# Mutating an antibody Fv against a RelE/ParE family toxin

The target is a type II toxin-antitoxin system RelE/ParE family toxin from Gammaproteobacteria.

Target sequence: MKLDIRVRPAAESDVEELFHWYEEQSPGLGRRFVNELDVVYARIQVTPRIYATLYRGIRRAMLKRFPVGVFYVEKESVVKVVAVNHLARNPSVWQRRN

Starting heavy (HC) and light (LC) chains, each numbered sequentially: VH: EVKLLESGPGLVAPSESLSITCTISGFPPTKYLASWIRQPPGKGLEWLGVIYSNGSAYFNSLFKSRLSITRDNSKSQVFLEMDSLQTDDTAMYYCAKVTVWYYIDYWGQGTSVTVSS VL: EIVMTQSPKFMSTSIGDRVNITCKATQNVENKVTWYQQKPGQSPQALIFLASNRFTGVPARFTGSGSGTDFTLTINNVKSEDLADYFCLQSINPVNTFGSGTKLEIK

Every structure and binding outcome here is computed, and none has been measured.

## LC N to S at position 31, S to N at 91 and N to L at 93

LC N31 in CDR-L1 hydrogen-bonds to target D38. In CDR-L3, the backbone of LC S91 bonds to target R31, which LC N93 grazes. The candidate is a poorer predicted binder than the starting design. It has no reliable placement, though the shorter serine may fall short of D38.

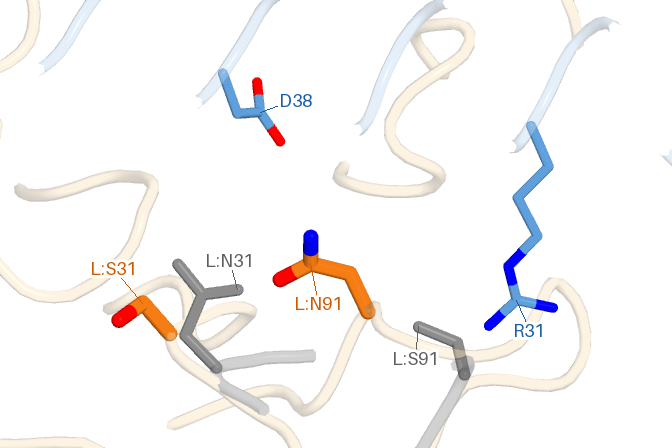
LC positions 31 (N to S) and 91 (S to N) by target R31 and D38, with old side chains gray, new ones orange and target residues blue. Throughout, dashed lines are the polar contacts of just the one model drawn; the text follows the consensus of the predictions, so the two can differ.

## HC T to D at position 30 and S to D at 53; LC N to E at 31

The backbone of HC T30 (CDR-H1) and HC S53 (CDR-H2) both hydrogen-bond to target H20, while LC N31 bonds to target D38. A large predicted loss follows, and the binding mode is unresolved. Three added carboxylates plausibly suffer repulsion from this acidic surface.

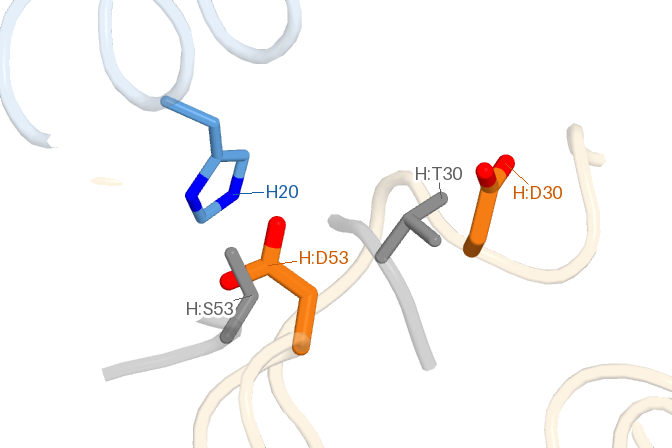
HC positions 30 (T to D) and 53 (S to D) by target H20.

## HC S to N at position 56; LC S to N at 91

HC S56 in CDR-H2 has no lasting contact, and LC S91 makes its backbone bond to target R31. This candidate ranks higher and becomes the current lead. Neither asparagine touches the target consistently, and several contacts disappear, including the salt bridge from HC K31 to target E17. The contacts do not explain the gain.

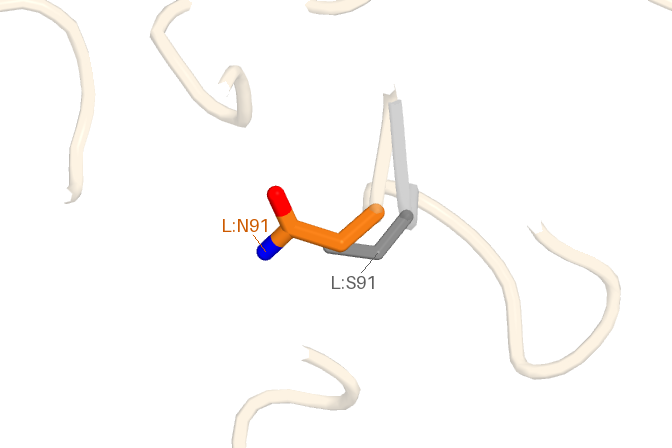
LC position 91 (S to N), with the old binder overlaid on the new pose and no target residue near enough to draw.

## HC Y to L at position 52 and Y to V at 102; LC N to S at 31

HC Y52 (CDR-H2) rests on target F19 and E23, HC Y102 (CDR-H3) on target F19 and R31, and LC N31 now only brushes target D38. The combination scores far below the current lead, with no dependable pose. Removing both rings may leave F19 poorly covered.

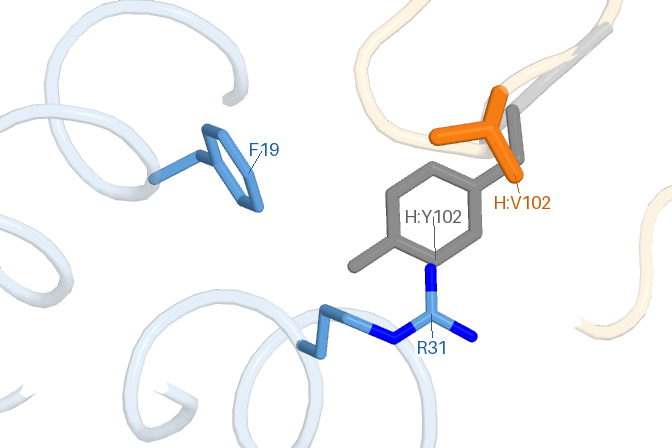
HC position 102 (Y to V) by target F19 and R31.

## HC T to V at position 30 and Y to K at 32

Both CDR-H1 residues lightly touch target H20. The pair is computed to be unfavorable. Neither replacement holds a contact, and the binder shifts: HC K97 gains salt bridges to target E12 and E16, while HC F27 leaves E16 and HC K31 leaves E16 and target S13. The new ion pairs apparently fail to compensate.

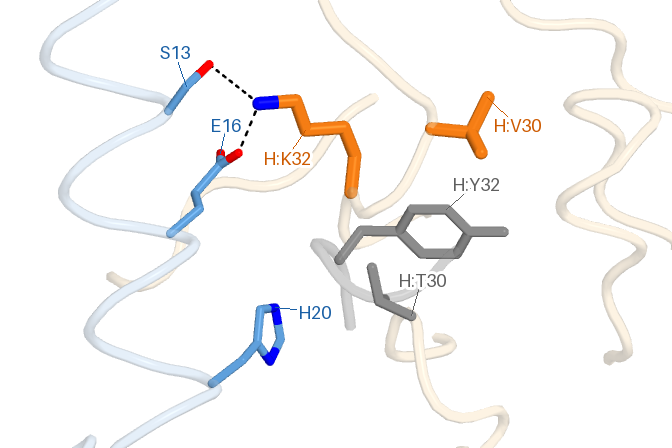
HC positions 30 (T to V) and 32 (Y to K) by target S13, E16 and H20.

## HC N to Y at position 54 and W to P at 101

HC N54 in CDR-H2 skims target E23 and E24. HC W101 in CDR-H3 hydrogen-bonds to target E12 and lies against V34, L37, D38 and Y41. The candidate ranks far lower and cannot be placed with confidence. Proline lacks the indole's bulk and hydrogen-bond donor, so it probably leaves this patch unfilled.

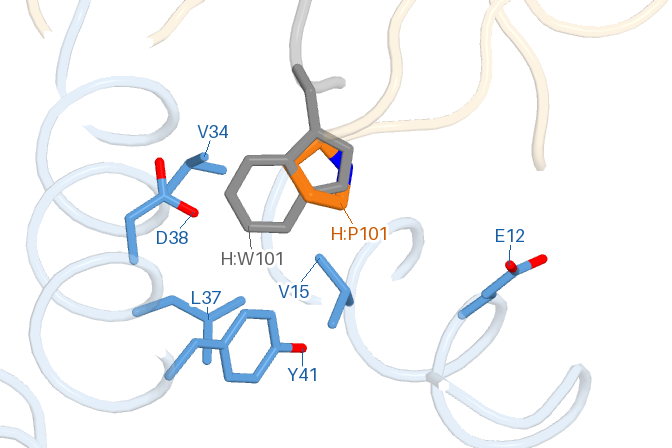
HC position 101 (W to P) by target E12, V15, V34, L37, D38 and Y41.

## HC Y to F at position 102; LC E to N at 30

HC Y102 contacts target F19 and R31, while LC E30 in CDR-L1 sits near the like-charged target D38. The result is a much better predicted binder, and both mutations enter the current lead. HC F102 keeps both ring contacts, LC N30 makes no persistent contact, and HC K31 regains its salt bridge to target E17. Relief of repulsion is a likely contributor, although losing the hydroxyl may also help.

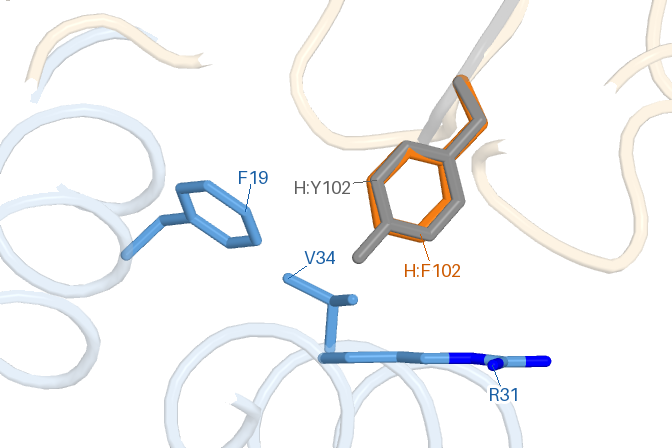
HC position 102 (Y to F) by target F19, R31 and V34.

## HC T to A at position 30 and W to Y at 101

HC T30 grazes target H20, and HC W101 bonds to target E12 while covering V34, L37 and Y41. The predicted loss is large. HC A30 still grazes H20. HC Y101 keeps that packing, adds target V15 and bonds to Y41, but loses E12, and HC K31 releases target S13. Those lost bonds may matter, but the contacts hardly account for so steep a fall.

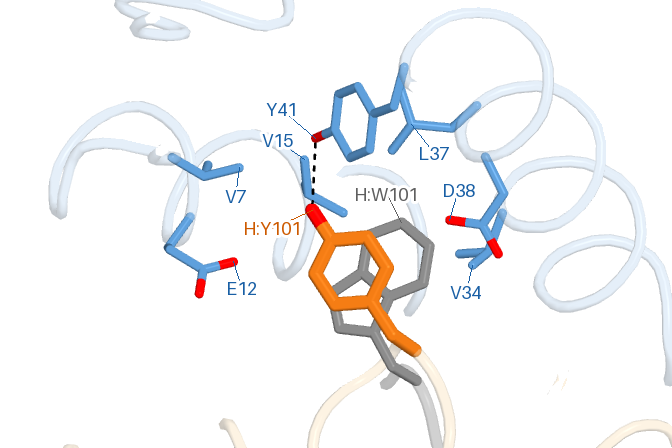
HC position 101 (W to Y) by target V7, E12, V15, V34, L37, D38 and Y41.

## HC T to N at position 30, W to Y at 101 and F to I at 102

Alongside the same two residues, this candidate replaces HC F102, which meets target F19 and R31. It scores below the current lead. HC N30 makes a backbone bond to target H20, and HC Y101 bonds to both E12 and Y41 but leaves V34. HC I102 retains only F19, and the bond to target S13 again disappears. Reduced packing may outweigh the added hydrogen bonds.

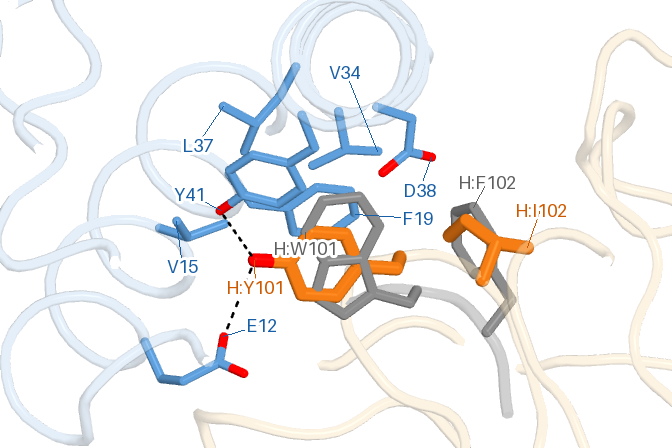
HC positions 101 (W to Y) and 102 (F to I) by target E12, V15, F19, V34, L37, D38 and Y41.

## HC N to R at position 54 and F to H at 102

HC N54 borders target E23 and E24, and HC F102 lies against target F19 and R31. The mutations are computed to be strongly unfavorable, leaving the pose uncertain. Histidine may be too polar beside F19, or arginine too bulky at 54 despite the neighboring acids.

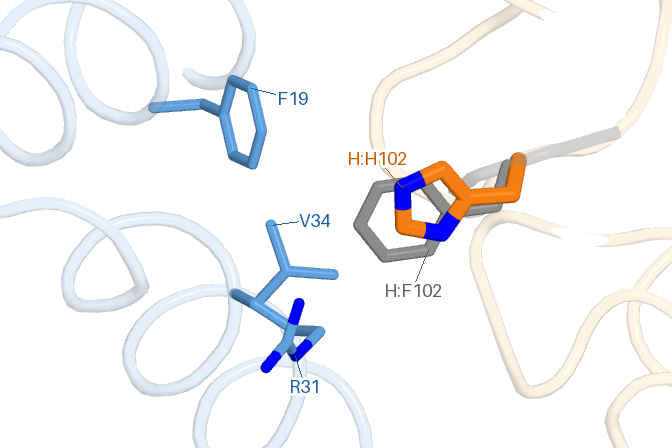
HC position 102 (F to H) by target F19, R31 and V34.

## HC W to R at position 101; LC N to T at 93

HC W101 spans target E12, V34, L37 and Y41, while LC N93 brushes target R31. The candidate ranks about level with the current lead, which is retained. HC R101 loses E12 and L37, keeps V34 and Y41, and forms a salt bridge with target D38. The LC T93 backbone bonds to R31. These new polar contacts may offset the loss of the indole.

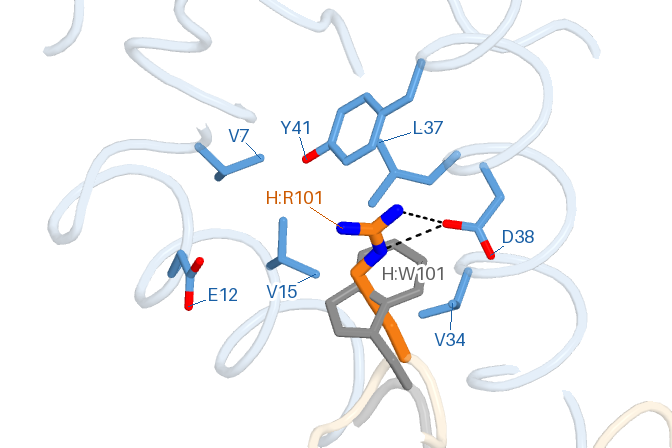
HC position 101 (W to R) by target V7, E12, V15, V34, L37, D38 and Y41.

## HC Y to W at position 52; LC N to R at 93

HC Y52 leans on target F19 and E23, and LC N93 lies at the edge of target R31. This is a far poorer predicted binder, without a trustworthy pose. Tryptophan could crowd F19, and the new arginine could repel R31.

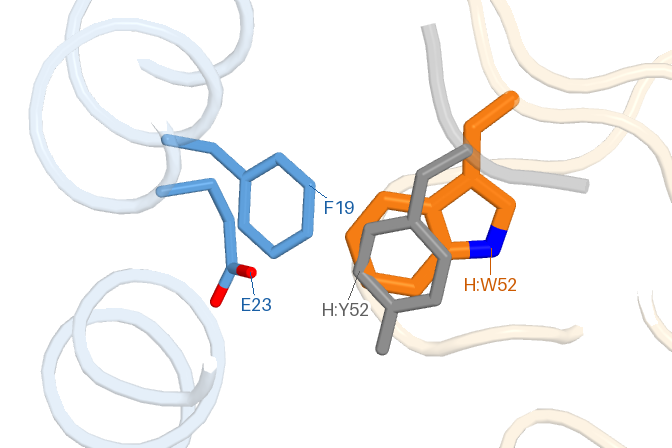
HC position 52 (Y to W) by target F19 and E23.

## HC Y to R at position 52 and V to Y at 100; LC I to V at 92

HC Y52 contacts target F19 and E23, HC V100 (CDR-H3) fits against target E16 and F19, and LC I92 (CDR-L3) skims target R31. The candidate scores far lower, and no clear binding mode emerges. Placing a charge and a bulkier side chain around F19 may disrupt its packing.

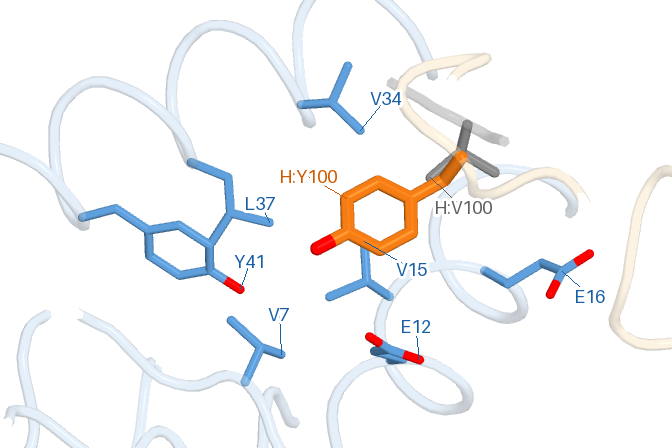
HC position 100 (V to Y) by target V7, E12, V15, E16, V34, L37 and Y41.

## HC L to V at position 33; LC I to Y at 92

HC L33 in CDR-H1 just reaches target F19, as LC I92 does target R31. Together the mutations bring a large predicted loss and an unreliable placement. Such light contacts explain little, though valine may be too short to support the packing around F19.

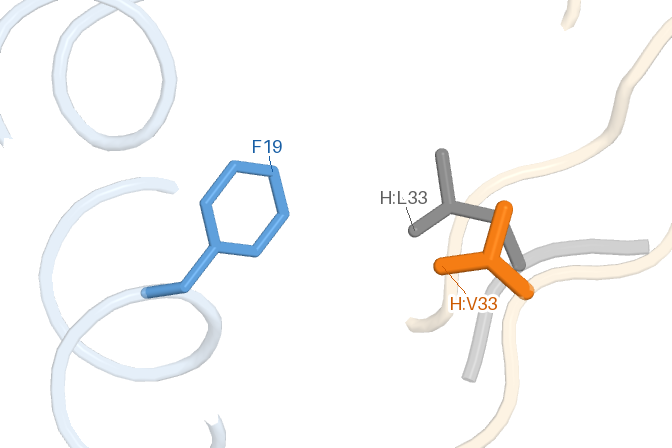
HC position 33 (L to V) by target F19, with the variant overlaid on the earlier pose.

## HC S to D at position 53 and N to D at 54

HC S53 bonds to and rests against target H20, while HC N54 borders target E23 and E24. The candidate ranks much lower, with its pose undetermined. Two aspartates beside these glutamates probably create repulsion.

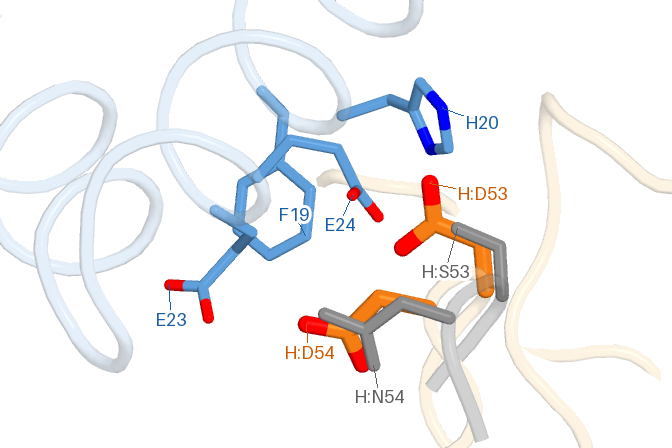
HC positions 53 (S to D) and 54 (N to D) by target F19, H20, E23 and E24, with the variant overlaid on the earlier pose.

## HC Y to L at position 52 and N to S at 54

HC Y52 covers target F19 and E23, and HC N54 makes glancing contact with target E23 and E24. The candidate scores about the same as the current lead and is not adopted. HC L52 keeps both contacts, suggesting that a ring is dispensable here. HC S54 bonds to E23 and touches target P27, perhaps balancing the contacts CDR-H1 loses with target S13 and E16.

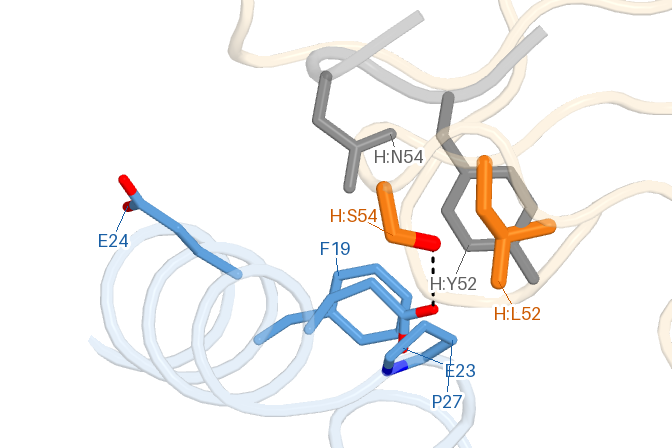
HC positions 52 (Y to L) and 54 (N to S) by target F19, E23, E24 and P27.

## HC F to Y at position 27, T to D at 30 and N to L at 56

HC F27 in CDR-H1 lies against target E16, HC T30 grazes target H20, and HC N56 grazes target P27. Predicted binding is essentially unchanged, so the current lead stands. HC Y27 adds a hydrogen bond to E16, while HC D30 and L56 remain peripheral. Aspartate thus seems tolerable at 30, which points the earlier triple-acid loss toward HC 53 or LC 31.

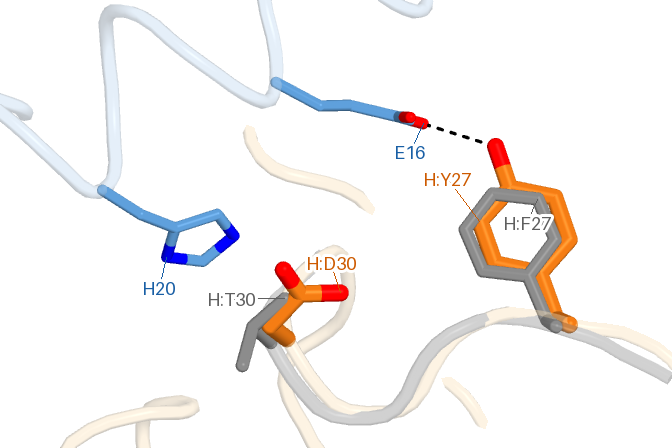
HC positions 27 (F to Y) and 30 (T to D) by target E16 and H20.

## HC N to R at position 56; LC I to F at 92 and N to T at 93

HC N56 lightly touches target P27, as LC I92 and N93 do target R31. The candidate is a better predicted binder and becomes the current lead. HC R56 settles against P27, the backbones of LC N91 and F92 bond to R31, and LC T93 stays marginal. HC L33 also engages target F19. Closer packing and a better-seated CDR-L3 may explain the gain, but no single mutation can be credited.

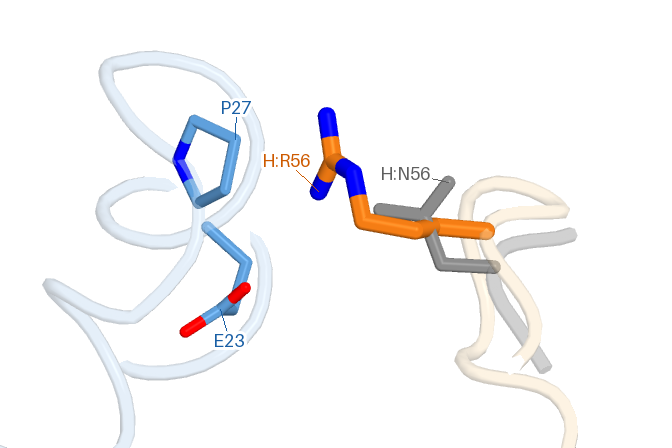
HC position 56 (N to R) by target E23 and P27.

## The final design and what the target favors

This last candidate is the best overall, ranking far above the start with a confidently predicted interface. It carries the mutations HC R56 and F102 and LC N30, N91, F92 and T93.

Final sequences: VH: EVKLLESGPGLVAPSESLSITCTISGFPPTKYLASWIRQPPGKGLEWLGVIYSNGRAYFNSLFKSRLSITRDNSKSQVFLEMDSLQTDDTAMYYCAKVTVWFYIDYWGQGTSVTVSS VL: EIVMTQSPKFMSTSIGDRVNITCKATQNVNNKVTWYQQKPGQSPQALIFLASNRFTGVPARFTGSGSGTDFTLTINNVKSEDLADYFCLQNFTPVNTFGSGTKLEIK

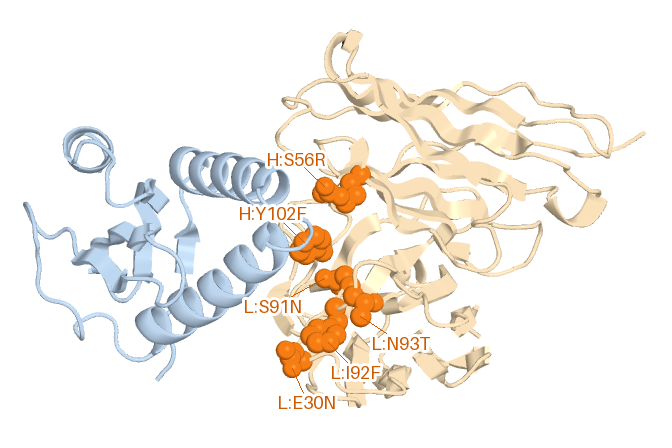
The final complex, with the target pale blue, the binder pale orange and side chains that differ from the start as orange spheres.

The predictions favor hydrophobic cover for target F19 from HC L33, Y52, V100 and F102, with leucine a possible alternative at 52. HC 101 suits a large side chain that combines packing with a polar contact: tryptophan reaches target E12, V34, L37, D38 and Y41, and arginine holds level in one combination. Target R31 takes backbone hydrogen bonds from LC 91 and 92 and packing from HC F102 and LC P94.

Around this core, the models pair HC K31 with target S13 and E17 and LC K32 with target D38. They place HC F27 against target E16, HC S53 at H20 and HC R56 against P27, and they favor small neutral residues at HC 54.

The predictions argue against acids at HC 53 and 54 or LC 30 and 31, proline or tyrosine at HC 101, and valine, isoleucine or histidine at HC 102. Because every candidate combines mutations, each of these preferences remains an inference.